User: The target is acyl carrier protein from Devosia.

Target sequence: MATPVLEAIKHIVGDTLGLGARSEKLTASTPLLGHVPELDSLAVVQLAMAIEREFDLTIPDEDFGGELFETVGSLVAYVEARTGAALSVTA

Starting binder: SRRRRIRRLRRLARRLAERAEANGFSPEIIDELFDEIDREGAREGFSPREIEVMKRVLRRFAFFITLLGTGTVITADNIVSLFDEALDTELN

Structure prediction before any mutation:
């Protein structure tokens, strides 16, 4: 079973970008920015808002850059680091 | 109340889009857009907290328009969409 954060991110990405059934094909290695035509400047900001809403986060401006949106996995790693999901597994 | 918010946002967004369209999207115009949000946002009845939220999403939108270099344009519709979604999150 994929991690809860990965599954939630796949859902958010699929919903925000209108991917429909294509969202089932998303994996941590799936490239996003520059590779998914639905992910334009408007969609990036909408995706960020959806992530902040789902995980009760505030992404600081210093983290809000192209690197964050490179892959599905970069979003997952960011959220896991901020929510402590990876730490709870190792404790 | 959501419909009233949308009407207020359209008035603000039209002014912002007109200013951005006339000058293109550049770093200099960002400060002018923020000043416009401060003045006209207050005039339209938005709180200081709501105004800060609107500035934050506009800054992010502007950043990615610059970063991606795409044909995405600051339009009244795009501004309304971003601000409405951001304010809805703030109110929840």
């Amino acid at each position: 079973m994929a991690t809860p954060v990965l599954e939630a991110i796949k859902h958010i990405v699929g919903d925000t970008l209108g991917l429909g059934a294509r969202s089932e094909k998303l994996t941590a290695s799936t490239p996003l920015l520059g590779h998914v035509p639905e992910l334009d400047s408007l969609a990036v900001v909408q995706l960020a808002m959806a992530i902040e809403r789902e995980f009760d986060l505030t992404i600081p401006d210093e983290d809000f850059g192209g690197e964050l949106f490179e892959t599905v996995g970069s979003l997952v790693a960011y959220v896991e680091a901020r929510t402590g999901a990876a730490l709870s597994v190792t404790a | 109340s959501r419909r009233r918010r949308i009407r207020r946002l359209r008035r603000l967004a039209r002014r912002l889009a007109e200013r951005a369209e006339a000058n293109g999207f550049s770093p200099e115009i960002i400060d002018e857009l923020f000043d416009e949000i401060d003045r006209e946002g207050a005039r339209e009845g938005f709180s200081p907290r709501e105004i800060e939220v609107m500035k934050r999403v506009l800054r992010r939108f502007a950043f990615f328009i610059t970063l991606l270099g795409t044909g995405t344009v600051i339009t009244a519709d795009n501004i309304v969409s971003l601000f409405d979604e951001a304010l809805d999150t703030e109110l929840n």

Expert: The structures and binding effects discussed here all come from prediction, not measurement.

User: Suppose the first step swaps in Phe61→Leu in the binder's third helix, where the ring rests against target Ser41 and Leu42. Would that be a predicted upgrade?

Expert: No, more of a wash. Leucine keeps target Ser41 and trades Leu42 for Val45, while binder Arg60 loses a salt bridge to target Asp61. Either hydrophobic side chain seems to serve, and the starting design remains the current lead.

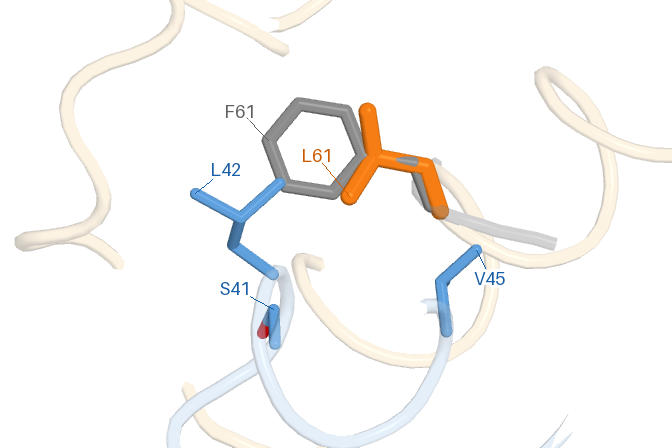
Phe61→Leu near target Ser41, Leu42 and Val45, with the old side chain gray, the new one orange and target residues blue. Here and below, any dashes link polar atoms that lie close in one sampled model; a bond that most other predictions lack is treated as absent in the text.

User: Binder Arg60 forms salt bridges with target Glu52 and Asp61, hydrogen-bonds to the Ile59 backbone, and lies against Val45 and Phe64. If I drop Arg60→Phe from the panel, do I miss a better binder?

Expert: No, drop it; predicted binding declines sharply. No reliable bound arrangement emerges, so there are no new contacts to describe. A ring offers neither positive charge nor hydrogen bonds, which this acidic patch probably needs.

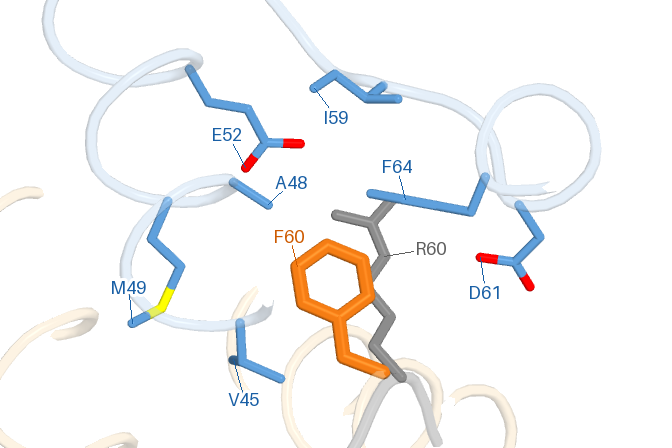
Arg60→Phe with target residues including Val45, Glu52, Ile59, Asp61 and Phe64.

User: Leu82, in the binder's fourth helix, covers target Leu42 and Val45. Categorise Leu82→Phe: affinity-enhancing, affinity-reducing or affinity-neutral.

Expert: Strongly affinity-reducing, by prediction. Phenylalanine keeps those partners and reaches target Gln46 and Met49, but binder Arg60 loses its bridge to target Asp61. The larger ring may wedge against the target helix and disturb the fit elsewhere, so touching more residues need not help.

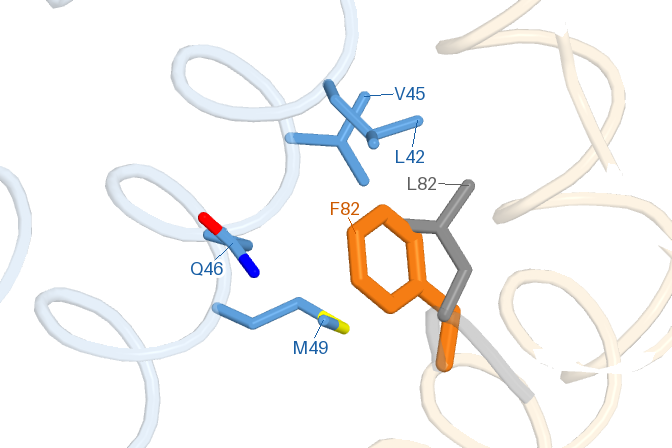
Leu82→Phe beside target Leu42, Val45, Gln46 and Met49.

User: Glu90, also in the binder's fourth helix, has no consistent contact with the target. Should I expect Glu90→Tyr to leave binding intact, or change it?

Expert: Expect a change for the better. Tyrosine lies against target Met49 and Glu52 and hydrogen-bonds to Glu52. Binder Glu85 and Thr89 give up polar links to target Arg53 and pick up Gln46 and Met49, respectively. The gain plausibly comes from covering the methionine and replacing a like charge near Glu52 with a hydrogen-bond donor. This becomes the current lead.

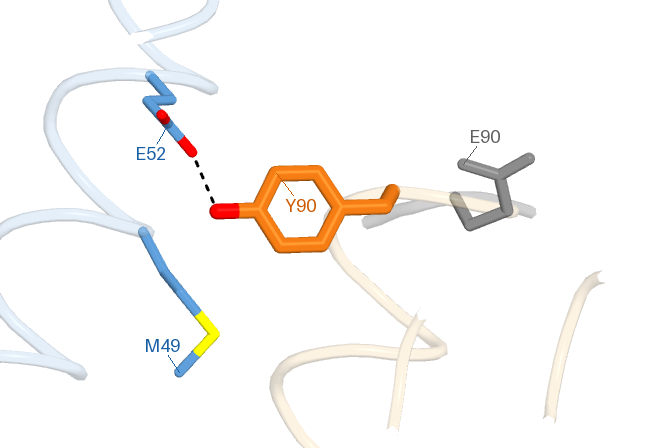
Glu90→Tyr beside target Met49 and Glu52.

User: Binder Phe64, in the third helix, sits among target Leu33, Ser41, Val44, Phe64, Gly65, Gly66 and Phe69, with a backbone hydrogen bond to Ser41. Would Phe64→Met be an upgrade?

Expert: Yes, a predicted upgrade. Methionine keeps the hydrogen bond and target Leu33, Ser41, Val44 and Phe64, letting go of the rest. Binder Phe63 now meets target Phe64, and binder Leu68 meets target Ser41. A flexible hydrophobic chain may let the neighbours settle closer than a rigid ring does. The current lead now carries Tyr90 and Met64.

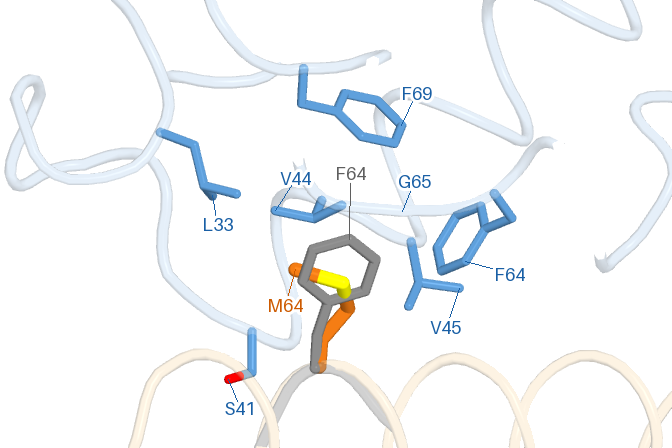
Phe64→Met among target residues including Leu33, Ser41, Val44, Phe64 and Phe69.

User: Ala86, in the binder's fourth helix, only grazes target Met49. Would leaving Ala86→Pro off the panel mean missing a better binder?

Expert: No, leave it off; modelled binding falls steeply. Proline does press against target Met49, but the bonds from binder Arg60 to target Asp61 and from binder Glu85 to target Gln46 disappear. Proline lacks the backbone hydrogen that a helix relies on, so it probably distorts this stretch.

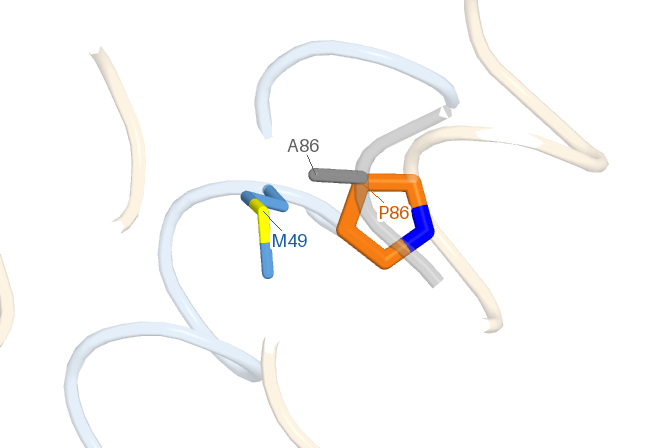
Ala86→Pro next to target Met49.

User: Leu12, in the binder's first helix, makes no lasting target contact. How would you categorise Leu12→Val?

Expert: Affinity-neutral in the predictions. Valine also stays clear of the target, and a modest hydrophobic trim away from the interface seems tolerated. The current lead is unchanged.

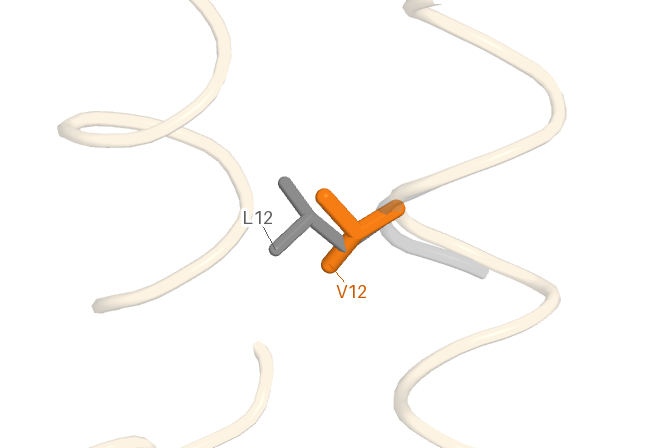
Leu12→Val, with no target residue near enough to be drawn.

User: Binder Met64 nestles against target Leu33, Ser41, Val44 and Phe64. Should I expect Met64→Asn to preserve binding or change it?

Expert: Expect a change, much for the worse. Asparagine adds a hydrogen bond to the target's Ser41 backbone but loses Leu33. Burying a polar amide among greasy residues likely costs more than that bond returns, which fits both methionine and phenylalanine doing better here.

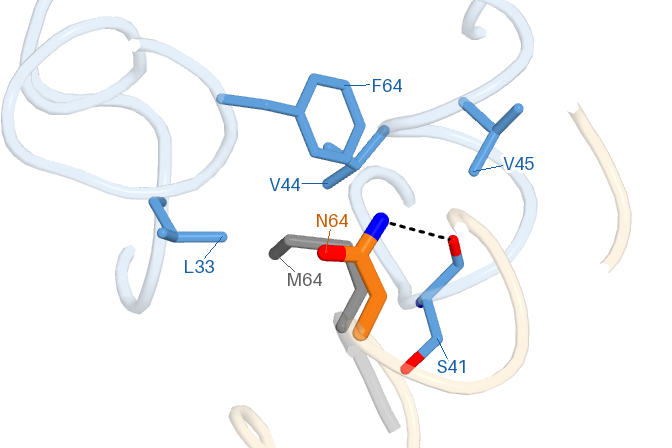
Met64→Asn among target Leu33, Ser41, Val44, Val45 and Phe64.

User: Arg56, in the binder's third helix, makes a salt bridge with target Glu52 and a hydrogen bond to the Ile59 backbone. Suppose the next step is Arg56→Glu. Is that an upgrade?

Expert: No, a large predicted downgrade. Glutamate finds no stable partner. Further along, binder Met64 loses target Leu33, and binder Ile65 loses its backbone hydrogen bond to target Ser41. Reversing the charge probably turns attraction to target Glu52 into repulsion and shifts the helix.

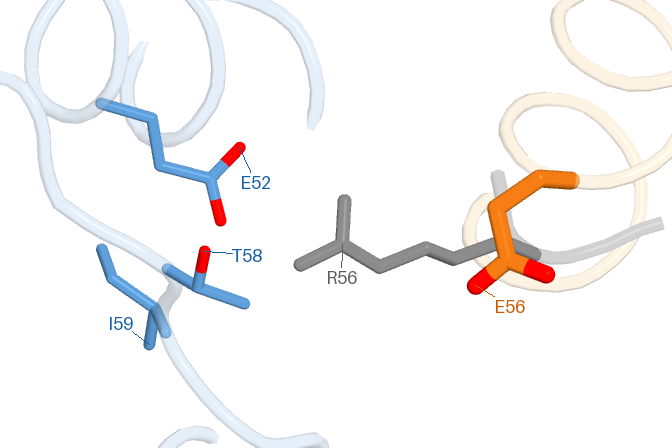
Arg56→Glu near target Glu52, Thr58 and Ile59.

User: Binder Glu85 hydrogen-bonds to target Gln46 and leans on Met49. If I drop Glu85→Arg, do I miss a better binder?

Expert: No, it is predicted to bind about the same. Arginine touches both target residues without the hydrogen bond. A long side chain of either charge appears adequate, and the current lead keeps Glu85.

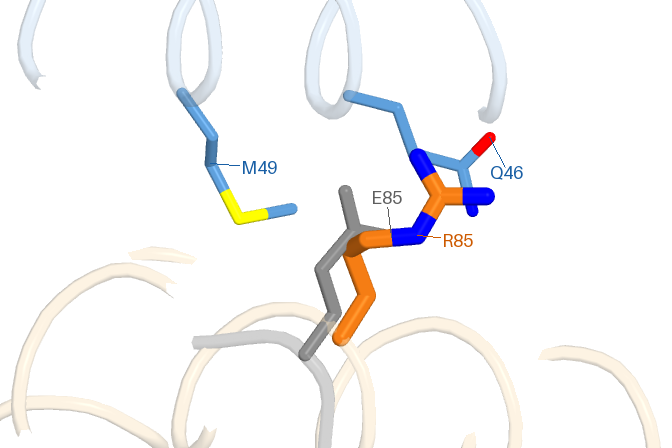
Glu85→Arg beside target Gln46 and Met49.

User: In the current lead, Arg59 of the third helix just brushes target Asp61. Which category does Arg59→Asn fall into?

Expert: Affinity-neutral, as computed, so it is not carried forward. Asparagine makes no persistent target contact. There was apparently little to lose, perhaps because binder Arg60 already pairs with target Asp61.

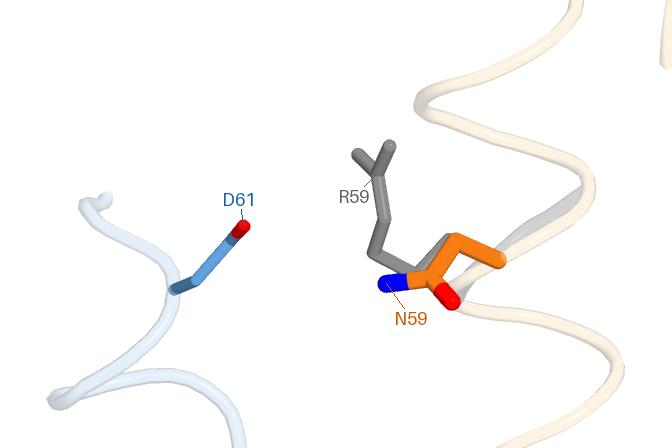
Arg59→Asn near target Asp61.

User: Thr89, in the binder's fourth helix, rests on target Met49 and Arg53. Should I expect Thr89→Phe to leave binding intact?

Expert: Expect it to change for the worse. Phenylalanine keeps target Arg53 but loses Met49. The ring may be too bulky to tuck against the methionine as threonine does.

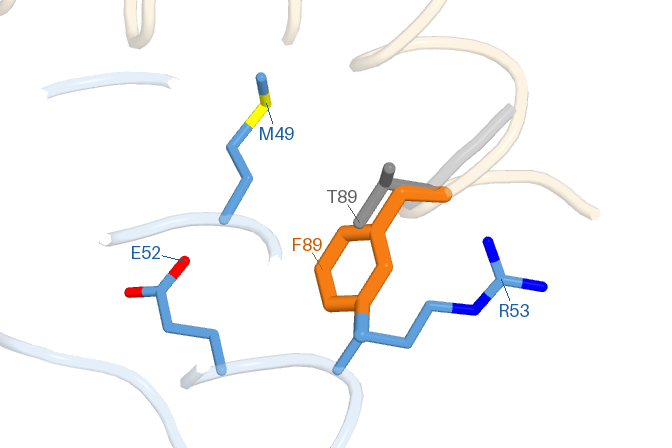
Thr89→Phe near target Met49, Glu52 and Arg53.

User: Back to binder Arg60, which links target Glu52, Asp61 and the Ile59 backbone while touching Val45 and Phe64. Would Arg60→Val be an upgrade?

Expert: No, a severe downgrade in the predictions. Valine still touches target Val45 and Phe64, but the salt bridges and hydrogen bond vanish, and binder Met64 and Ile65 also lose contacts. Together with the phenylalanine result, this suggests that hydrophobic contact, small or large, cannot replace arginine's charged tip.

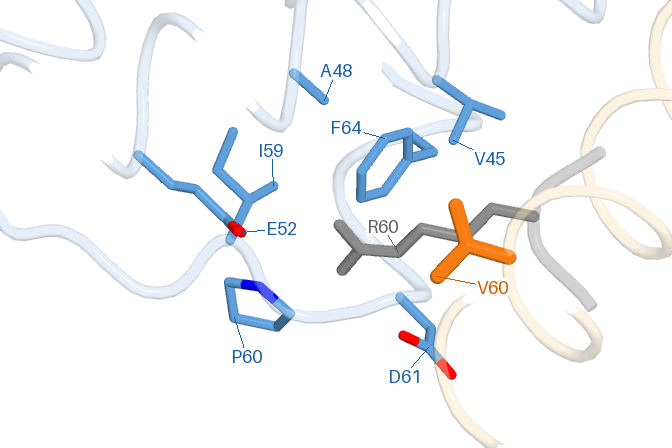
Arg60→Val with target residues including Val45, Glu52, Ile59, Asp61 and Phe64.

User: Binder Ala86 is still in light contact with target Met49. Would dropping Ala86→Glu cost me a better binder?

Expert: No, drop it; predicted binding is far weaker. The complex has no dependable pose from which to read contacts. Glutamate may crowd target Met49 and repel nearby Glu52. Like proline, it suggests that this spot suits a small residue comfortable in a helix.

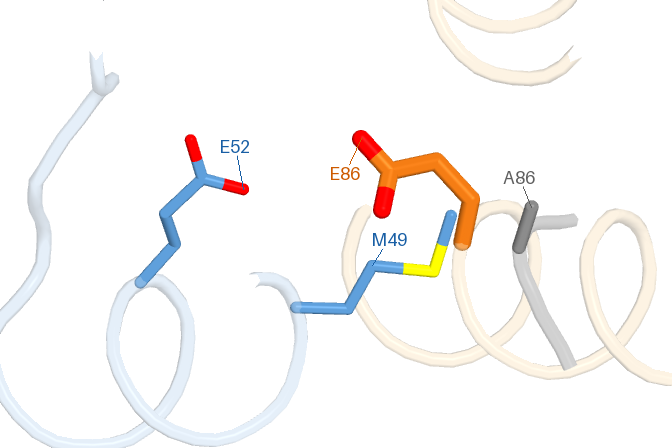
Ala86→Glu near target Met49 and Glu52.

User: Binder Tyr90 lies over target Met49 and Glu52, hydrogen-bonding to the latter. Categorise Tyr90→Lys.

Expert: Affinity-reducing, according to the predictions. Lysine holds no regular target contact, despite carrying the opposite charge to target Glu52, and binder Thr89 slips off target Met49. Tyrosine's advantage over the original glutamate therefore seems to involve more than removing a negative charge.

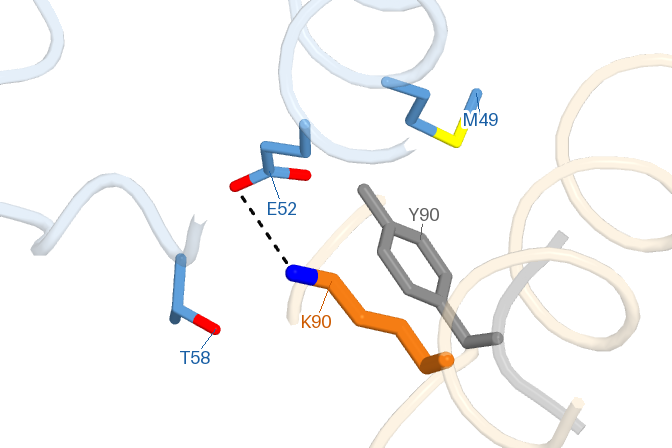
Tyr90→Lys near target Met49, Glu52 and Thr58.

User: Asn78, on the binder's fourth helix, sits against target Leu42. Should I expect Asn78→Asp to leave binding intact, or change it?

Expert: Expect it to stay roughly intact. Aspartate only skims target Leu42, suggesting that this contact contributes little. The current lead keeps Asn78.

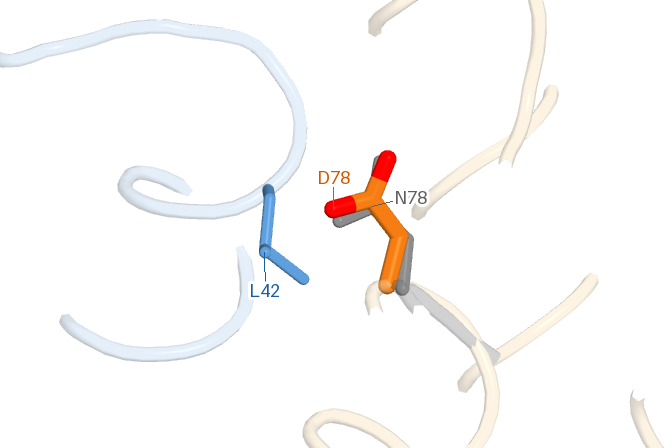
Asn78→Asp beside target Leu42.

User: Suppose someone swapped in Tyr90→His, where the binder's tyrosine covers target Met49 and hydrogen-bonds to Glu52. Would that be an upgrade?

Expert: No, a predicted downgrade. Histidine hardly reaches target Glu52, and neither it nor binder Thr89 covers Met49. The smaller ring probably cannot span both. Of the side chains tried here, only tyrosine combines a broad ring with a well-placed hydrogen-bond donor.

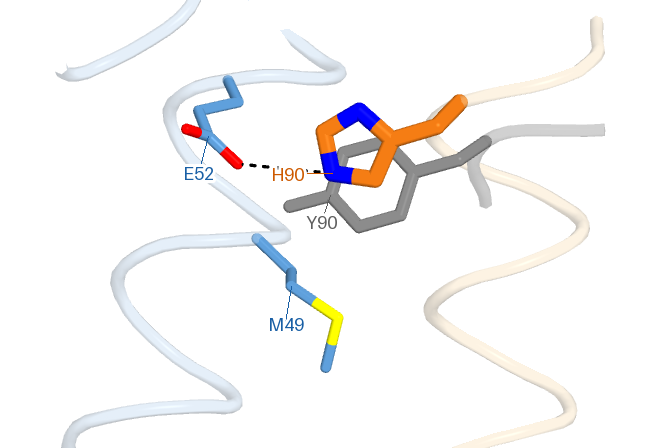
Tyr90→His beside target Met49 and Glu52.

User: Which design comes out best overall?

Expert: The one carrying the mutations Glu90→Tyr and Phe64→Met. It is predicted to bind far better than the starting design, with a confidently modelled interface.

Final binder: SRRRRIRRLRRLARRLAERAEANGFSPEIIDELFDEIDREGAREGFSPREIEVMKRVLRRFAFMITLLGTGTVITADNIVSLFDEALDTYLN

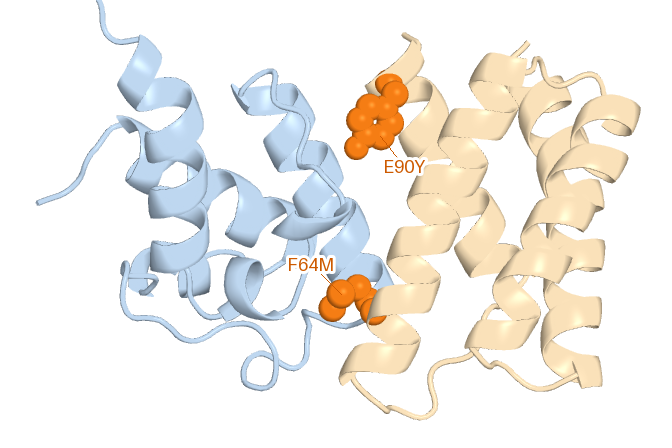
The whole final complex, with the target pale blue, the binder pale orange and the side chains that differ from the start as orange spheres.

User: What does this target want from a binder?

Expert: The predictions favor the binder's third and fourth helices lying against the target helix that includes Ser41, Val45 and Met49, with positive charge facing the adjoining acidic patch. Binder Arg56 and Arg60 supply that charge: both engage target Glu52 and the Ile59 backbone, and Arg60 also reaches Asp61.

On the hydrophobic surface, they favor flexible methionine at binder position 64, against target Leu33, Val44 and Phe64, and leucine at binder position 82, over target Leu42 and Val45. Around target Met49, the binder does best with small Ala86, compact Thr89 and Tyr90, whose ring covers the methionine while its hydroxyl can bond to target Glu52. Binder positions 12, 59, 61, 78 and 85 each tolerate the substitution tried.

In the binder, the predictions argue against negative charge at 56, hydrophobic replacements at 60, a polar amide at 64, bulky rings at 82 or 89, proline or glutamate at 86, and glutamate, lysine or histidine in place of Tyr90.